Our target was a Halobacillus protein containing the N-terminal domain of the replicative helicase inhibitor G39P, and the sequence used may be just one domain of it. The site was a largely helical surface, where acidic side chains lay beside hydrophobic ones.

Target sequence: MKYDEAVEVLETMEELFNGKFKITKRKLDVFVPELERMAFIPVMEKLFDYAVVHPFPPTLSDIAVYEPKPNDHLEKMRQWDEEAAKVPEETKRLFEEKFNELLRKVSK

Starting nanobody: QVQLQESGGGLVQPGGSLRLSCAASGSISGRNIMGWYRQAPGKQREPVAISFSRGVTSYAEPVKGRFTISRDNAQNKVYLQMNSLKPEDTAVYYCWLLILAQRTSSWGQGTQVTVSS

A model of the two together, with the target as the first chain:
Amino acid sequence: MKYDEAVEVLETMEELFNGKFKITKRKLDVFVPELERMAFIPVMEKLFDYAVVHPFPPTLSDIAVYEPKPNDHLEKMRQWDEEAAKVPEETKRLFEEKFNELLRKVSK
Amino acid sequence: QVQLQESGGGLVQPGGSLRLSCAASGSISGRNIMGWYRQAPGKQREPVAISFSRGVTSYAEPVKGRFTISRDNAQNKVYLQMNSLKPEDTAVYYCWLLILAQRTSSWGQGTQVTVSS
Repeated sequence: MKYDEAVEVLETMEELFNGKFKITKRKLDVFVPELERMAFIPVMEKLFDYAVVHPFPPTLSDIAVYEPKPNDHLEKMRQWDEEAAKVPEETKRLFEEKFNELLRKVSK
Repeated sequence: QVQLQESGGGLVQPGGSLRLSCAASGSISGRNIMGWYRQAPGKQREPVAISFSRGVTSYAEPVKGRFTISRDNAQNKVYLQMNSLKPEDTAVYYCWLLILAQRTSSWGQGTQVTVSS
């Protein structure tokens, strides 16, 4: 899932489990990278089903649904070369911007 | 208790367009999620398009680029614009609502969409 979708999962958990789950910088740093490996709609459906019967927040493993990975070795090598050229610095900047935006939203 | 009523379904030729509407009756307080699910004969109900409480939208892969979800929060309505319809889009389409603070969901009765020449 995309970064914005991962943030939506966490914000939805905060609302569903108000007073029992809070979004923090540490949770963003740990949860977002793992969520980005998962499928957004299936995860949200598991979260909704979980929340109906459980009053406490799930772990990521309770709601995880991972996206299928390609099994083509040559395609993986081409993807690694392209990703290496496109640089983590832009991703860090976008993450910091979204984190600050999230903090403003939770302050109400 | 919130009730959902779909409209706008019908019979359409392949390549055609339909616009589904869903009206929520009753009081909706707080943040909510609205969306559309569909069920074809002999299949499980599946998500089509969901509008999340903070403006994120998500689409099932088969409908990306063809379907658009939108909301009118003032009237408590959600819409699904369906373009370039295909026979495989034939299903009963259900409106869905989740009120987050109450952890309650509601379903509409469904509207039939049939894509056939």

Numbering runs sequentially along each chain, rather than by an antibody scheme. Edited residues always belong to the binder, and the partners they touch to the target. Every structure and binding change here was computed, and none was checked by experiment.

## Candidate 1

We began with S53N and S58Y in CDR2. S53 grazed the target's E8, while S58 rested on F40 and I41. What the pair did to predicted binding was improve it greatly, giving us a new lead.

The pose shifted: N53 made a backbone hydrogen bond to E8, and Y58 packed on I41 while hydrogen-bonding to E96. Tyrosine's reach plausibly helped, but so might the new salt bridge between binder R31 and target E14.

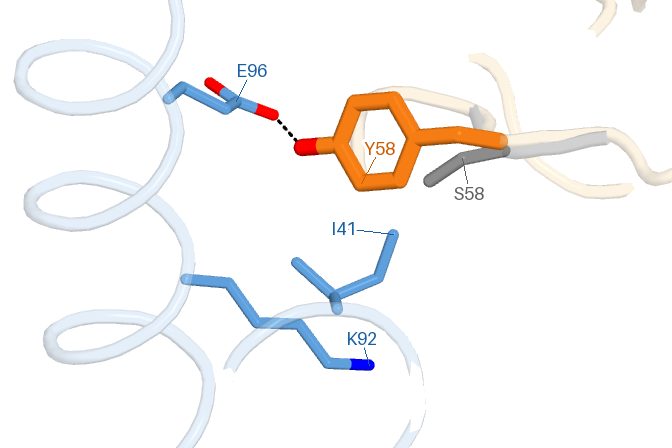
S58Y beside target I41, K92 and E96, with the old side chain gray, the new one orange and target residues blue. These views use one predicted model apiece and draw its polar contacts as dashes; only those that persist from model to model count as bonds in the text.

## Candidate 2

Next came F52D, V56L and Y58F in CDR2, with T104S in CDR3. F52 lay against target E8, F40, M44 and F99, and V56 against D4, E5 and F40. Y58 held I41 and E96, and T104 brushed S107. Binding-wise, the variant was predicted to be severely impaired.

No reliable pose emerged. One suspect was aspartate, which brought charge to a greasy patch beside a glutamate.

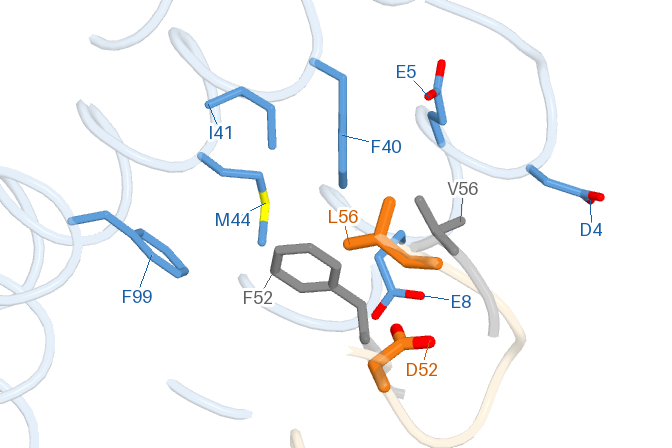
F52D and V56L near target E8, F40, M44 and F99.

## Candidate 3

L98D and R103K both fell in CDR3. L98 lightly touched target F48 and L103. R103 hydrogen-bonded to the backbones of L16 and A51 and packed against L16 and V106. If these edits were made, binding would probably be badly compromised.

The model could not place this binder confidently. Aspartate suits hydrophobic neighbors poorly, and lysine lacks arginine's spread of hydrogen-bond donors, so either could have mattered.

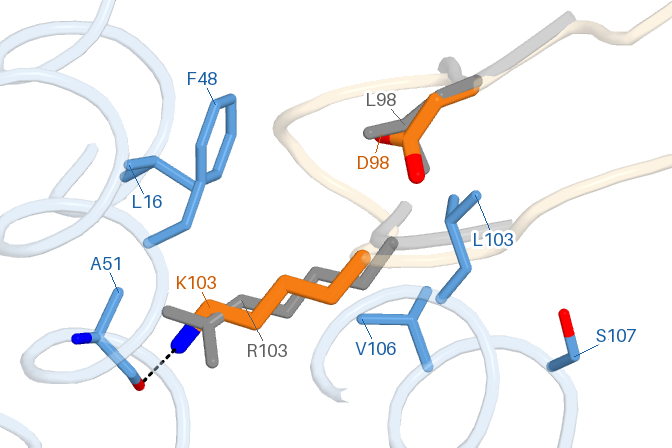
R103K and L98D near target L16, F48, A51 and L103.

## Candidate 4

G55V and V56S changed adjacent CDR2 residues, the glycine skimming target E8 and the valine covering D4, E5 and F40. As a result, predicted affinity was lost.

V55 picked up D4 and a backbone hydrogen bond to E8, and S56 touched E8 and F40. Farther away, binder E61 lost its salt bridge to target K92, which may have contributed.

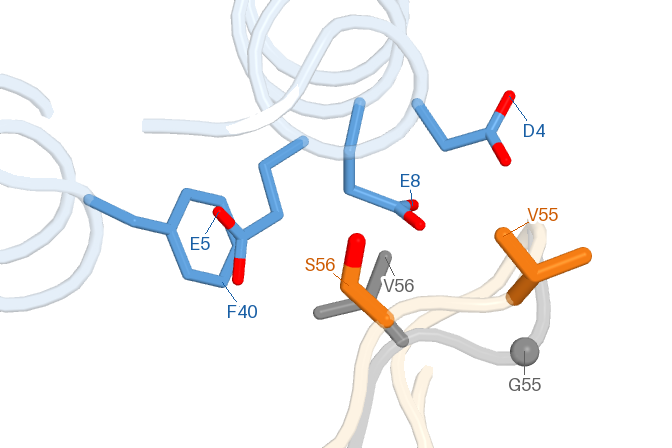
V56S and G55V near target D4, E5, E8 and F40.

## Candidate 5

Here G30P, at a CDR1 glycine just touching target E15, joined R103K, at the arginine bridging L16 and A51. What this did to computed binding was reduce it sharply.

Again there was no trustworthy pose. Two such results sharing R103K cast suspicion on lysine, though proline could also have distorted CDR1.

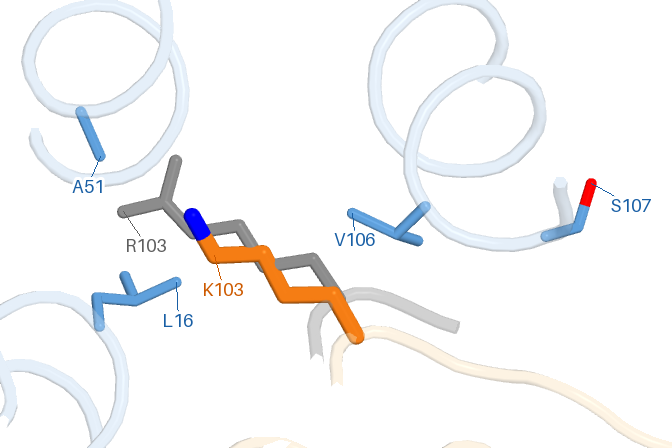
R103K near target L16, A51 and V106.

## Candidate 6

G30L revisited that glycine near E15. It came with R54W, at a CDR2 arginine that salt-bridged target D4 and E11 and lay along V7 and E8. Binding-wise, the model found this variant impaired.

In a shifted pose, L30 found no stable partner and W54 lay across E8, E11, T12 and E15. Binder R31 lost its salt bridges too, suggesting that packing could not replace charge pairing on this acidic helix.

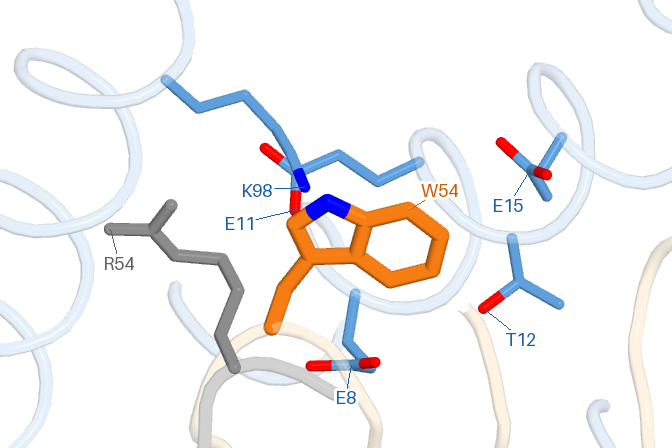
R54W near target E8, E11, T12 and E15.

## Candidate 7

I33F in CDR1 and S105L in CDR3 enlarged residues that only grazed target F48 and S107, respectively. With both made, binding would probably be improved, and this became the current lead.

F33 packed against T12, M44 and F48, and L105 against L103 and S107. Binder Y37 also gained a hydrogen bond to target N100. Both larger side chains seemed to fill space beside hydrophobic residues, though we could not divide the credit.

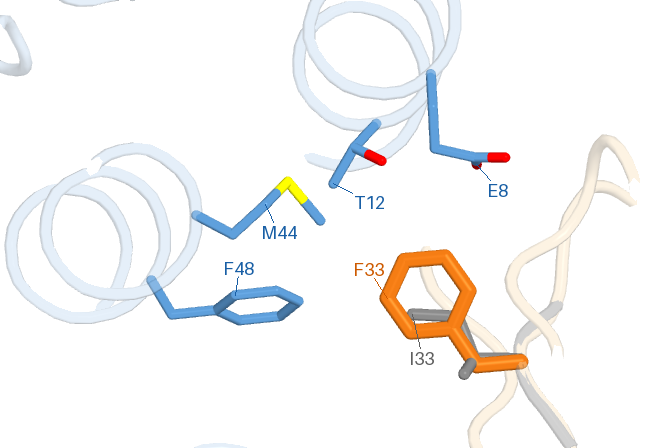
I33F near target T12, M44 and F48.

## Candidate 8

R31Q altered the CDR1 arginine paired with target E11, E14 and E15. L100F altered the CDR3 leucine nestled among T12, E15, L16 and F48. As a result, much of the predicted affinity was lost.

No convincing complex formed. Glutamine cannot make salt bridges, and phenylalanine may have been too bulky.

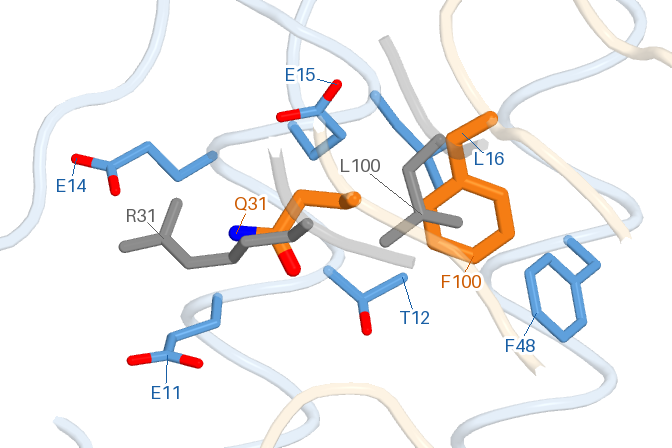
L100F and R31Q near target E11, E14, E15, L16 and F48.

## Candidate 9

L100E changed that same leucine, alongside I50F at a CDR2 residue resting on target F99. What the pair did to modelled binding was reduce it.

F50 now touched L102 and V106. E100 hydrogen-bonded to T12 but sat near the negative E8, while binder R31 swapped its bridges to E14 and E15 for one to E8. Repulsion and lost hydrophobic packing were plausible costs.

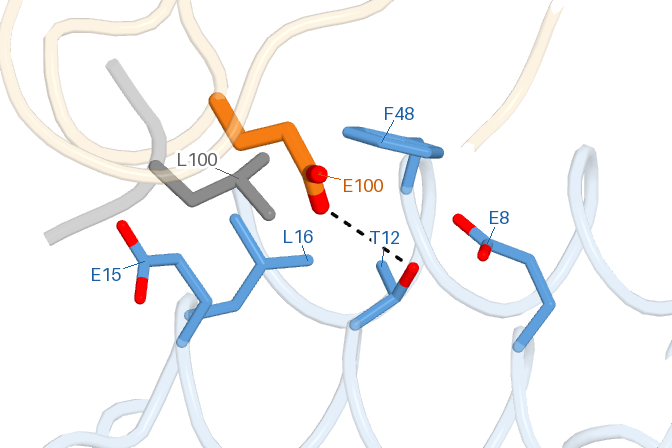
L100E near target E8, T12, E15, L16 and F48.

## Candidate 10

This one combined F52N, R54Y, L100Q and L105F. F52 covered target E8, F40 and M44, and R54 paired with D4 and E11. L100 lay by L16 and F48, and L105 by L103 and S107. Binding-wise, the prediction was heavy impairment.

Without a dependable pose, we could only suspect the combined loss of a positive charge and two hydrophobic side chains.

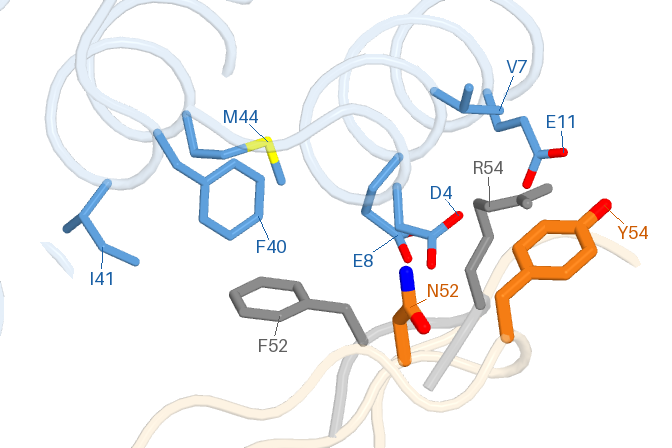
R54Y and F52N near target D4, E11, F40 and M44.

## Candidate 11

R31K and N32T in CDR1 came with L98F and L100I in CDR3. R31 paired with target E11, E14 and E15, while N32 had no lasting contact. L98 touched F48 and L103, and L100 touched T12, E15, L16 and F48. If all four were made, binding would probably be improved, so we carried them forward.

K31 kept the E11 salt bridge, T32 remained unengaged, and I100 held E15 and L16. F98 extended its packing to V106, and binder F52 gained target I41. Better hydrophobic packing may have outweighed the contacts given up.

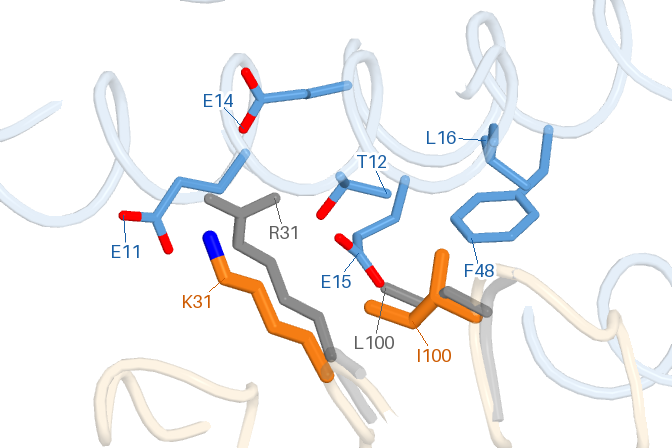
R31K and L100I near target E11, E14, E15 and L16.

## Candidate 12

A101V changed a CDR3 alanine skimming target E15. R103N changed the arginine that held L16, A51 and V106 and now also made a backbone hydrogen bond with K108. As a result, computed affinity fell steeply.

The pose moved, V101 still only skimmed E15, and N103 merely brushed L102 and V106. Asparagine was probably too short to do arginine's bridging job.

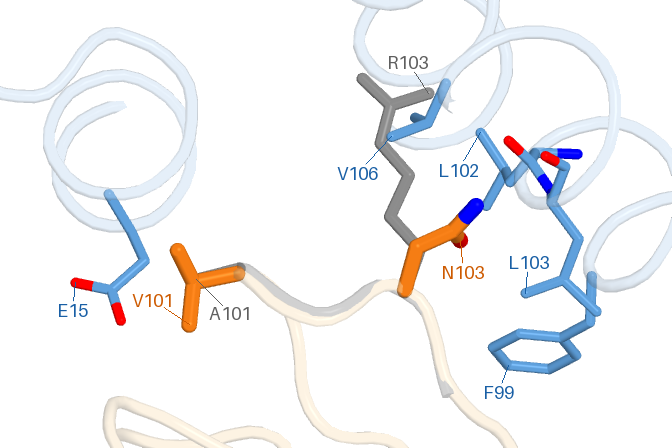
R103N and A101V near target E15, L102 and V106.

## Candidate 13

Then came K31L, I50T, N53E and Y58W. K31 salt-bridged target E11, I50 touched F99, N53's backbone bonded to E8, and Y58 held I41 and E96. What these did to predicted binding, relative to the current lead, was reduce it greatly.

L31 and W58 kept their packing but lost the salt bridge and the E96 hydrogen bond, respectively. T50 let go of F99, and E53 kept its backbone bond while bringing negative charge toward an acidic helix. The costs probably added up.

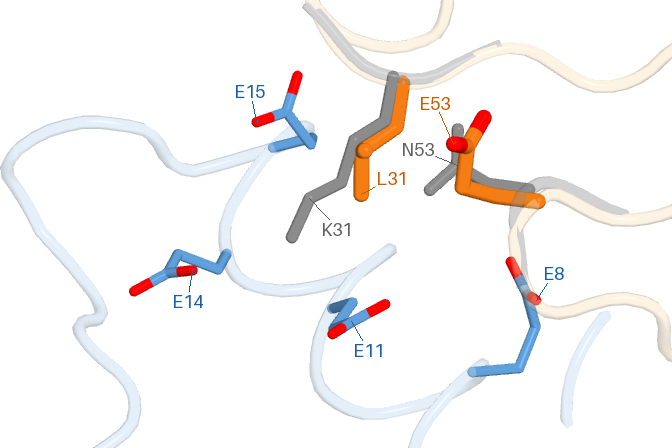
K31L and N53E near target E8, E11, E14 and E15.

## Candidate 14

G30T and F33Q both sat in CDR1, where G30 grazed target E15 and F33 packed against T12, M44, F48 and F99. Binding-wise, this variant was computed to be far weaker.

T30 made no consistent contact. Q33 hydrogen-bonded to T12 and kept F48, but the pose shifted and binder K31 lost E11. A polar amide seemed a poor substitute for the ring.

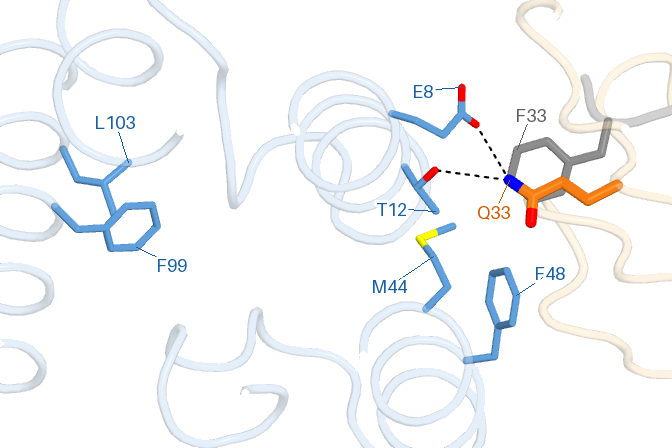
G30T's companion edit F33Q near target T12, M44, F48 and F99.

## Candidate 15

R54N and V56R in CDR2 accompanied Q102E and L105W in CDR3. R54 paired with target D4 and E11, and V56 covered D4, E5 and F40. Q102 brushed K108, and L105 held L103, R104 and S107. If these were made, binding would probably be severely compromised.

In the altered pose, R56 salt-bridged E8 and E11, N54 hardly reached E8, E102 was unengaged, and W105 moved to F48 and D49. Binder K31 lost its grip, so the new contacts apparently failed to replace the old.

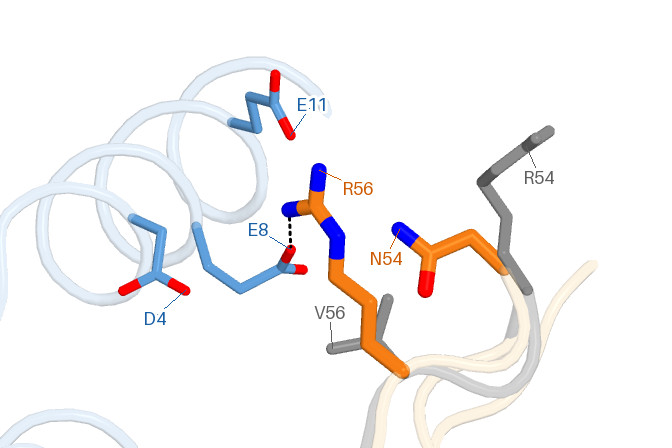
V56R and R54N near target D4, E8 and E11.

## Candidate 16

Here we had F52L, F98Q, R103Y and L105N. F52 covered the target patch around F40 and M44, and F98 touched F48, L103 and V106. R103 bridged L16 and A51, and L105 lay on L103 and R104. As a result, predicted affinity was largely lost.

The complex could not be modelled with confidence. So many central contacts were at stake that no single edit could take the blame.

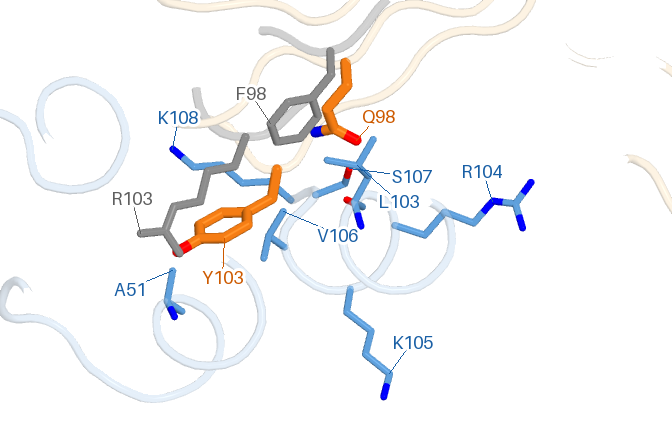
R103Y and F98Q near target A51, L103, V106 and K108.

## Candidate 17

I100L restored leucine where isoleucine touched target E15 and L16. L105D replaced the leucine packed against L103 and R104 and backbone-bonded to S107. What the pair did to modelled binding was reduce it.

L100 touched T12 and E15, while D105 only grazed S107. Since leucine at 100 had served in earlier leads, lost packing at 105 was the likelier cause.

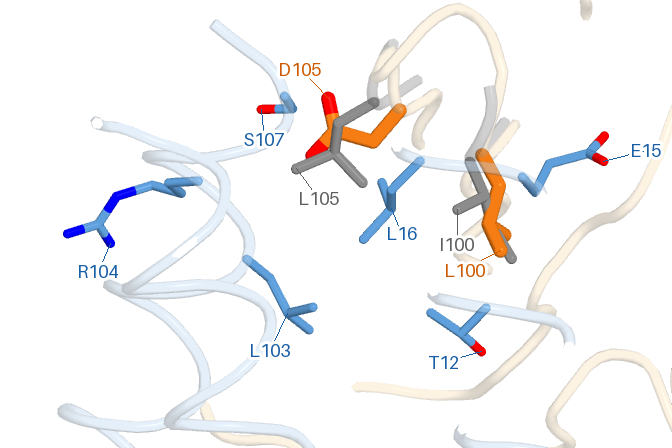
I100L and L105D near target E15, L16, L103 and S107.

## What the predictions favored

The best design was candidate 11, carrying R31K, N32T, I33F, S53N, S58Y, L98F, L100I and S105L. Its predicted binding was far better than the start's, with moderate confidence in the interface.

Final sequence: QVQLQESGGGLVQPGGSLRLSCAASGSISGKTFMGWYRQAPGKQREPVAISFNRGVTYYAEPVKGRFTISRDNAQNKVYLQMNSLKPEDTAVYYCWLFIIAQRTLSWGQGTQVTVSS

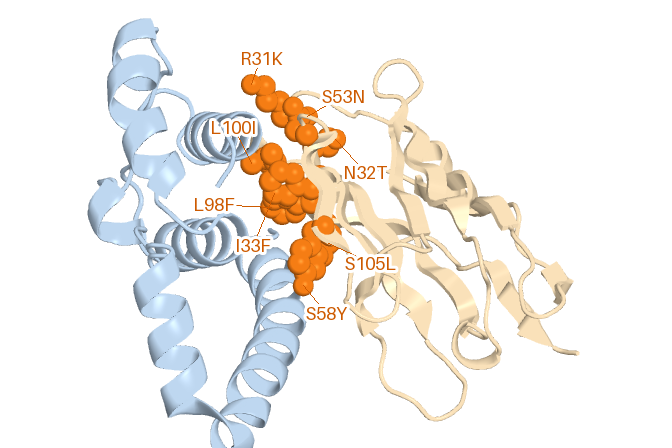
The final complex, with the target pale blue, the binder pale orange and side chains differing from the start as orange spheres.

Edits always came in groups, so each preference is an inference. The predictions favored lysine or arginine at binder position 31 and arginine at 54, facing the acidic helix around target D4, E11 and E15. They favored phenylalanines at binder 33, 52 and 98, covering target F40, M44, F48, F99 and L103. Around these, the binder did best with tyrosine at 58 reaching target E96, isoleucine or leucine at 100, leucine at 105, and arginine at 103 bonding to the target's backbone.

The predictions disfavored polar or acidic replacements for the binder's hydrophobic contacts, removing the positive charges at 31 and 54, and every substitute tried for binder R103, even lysine.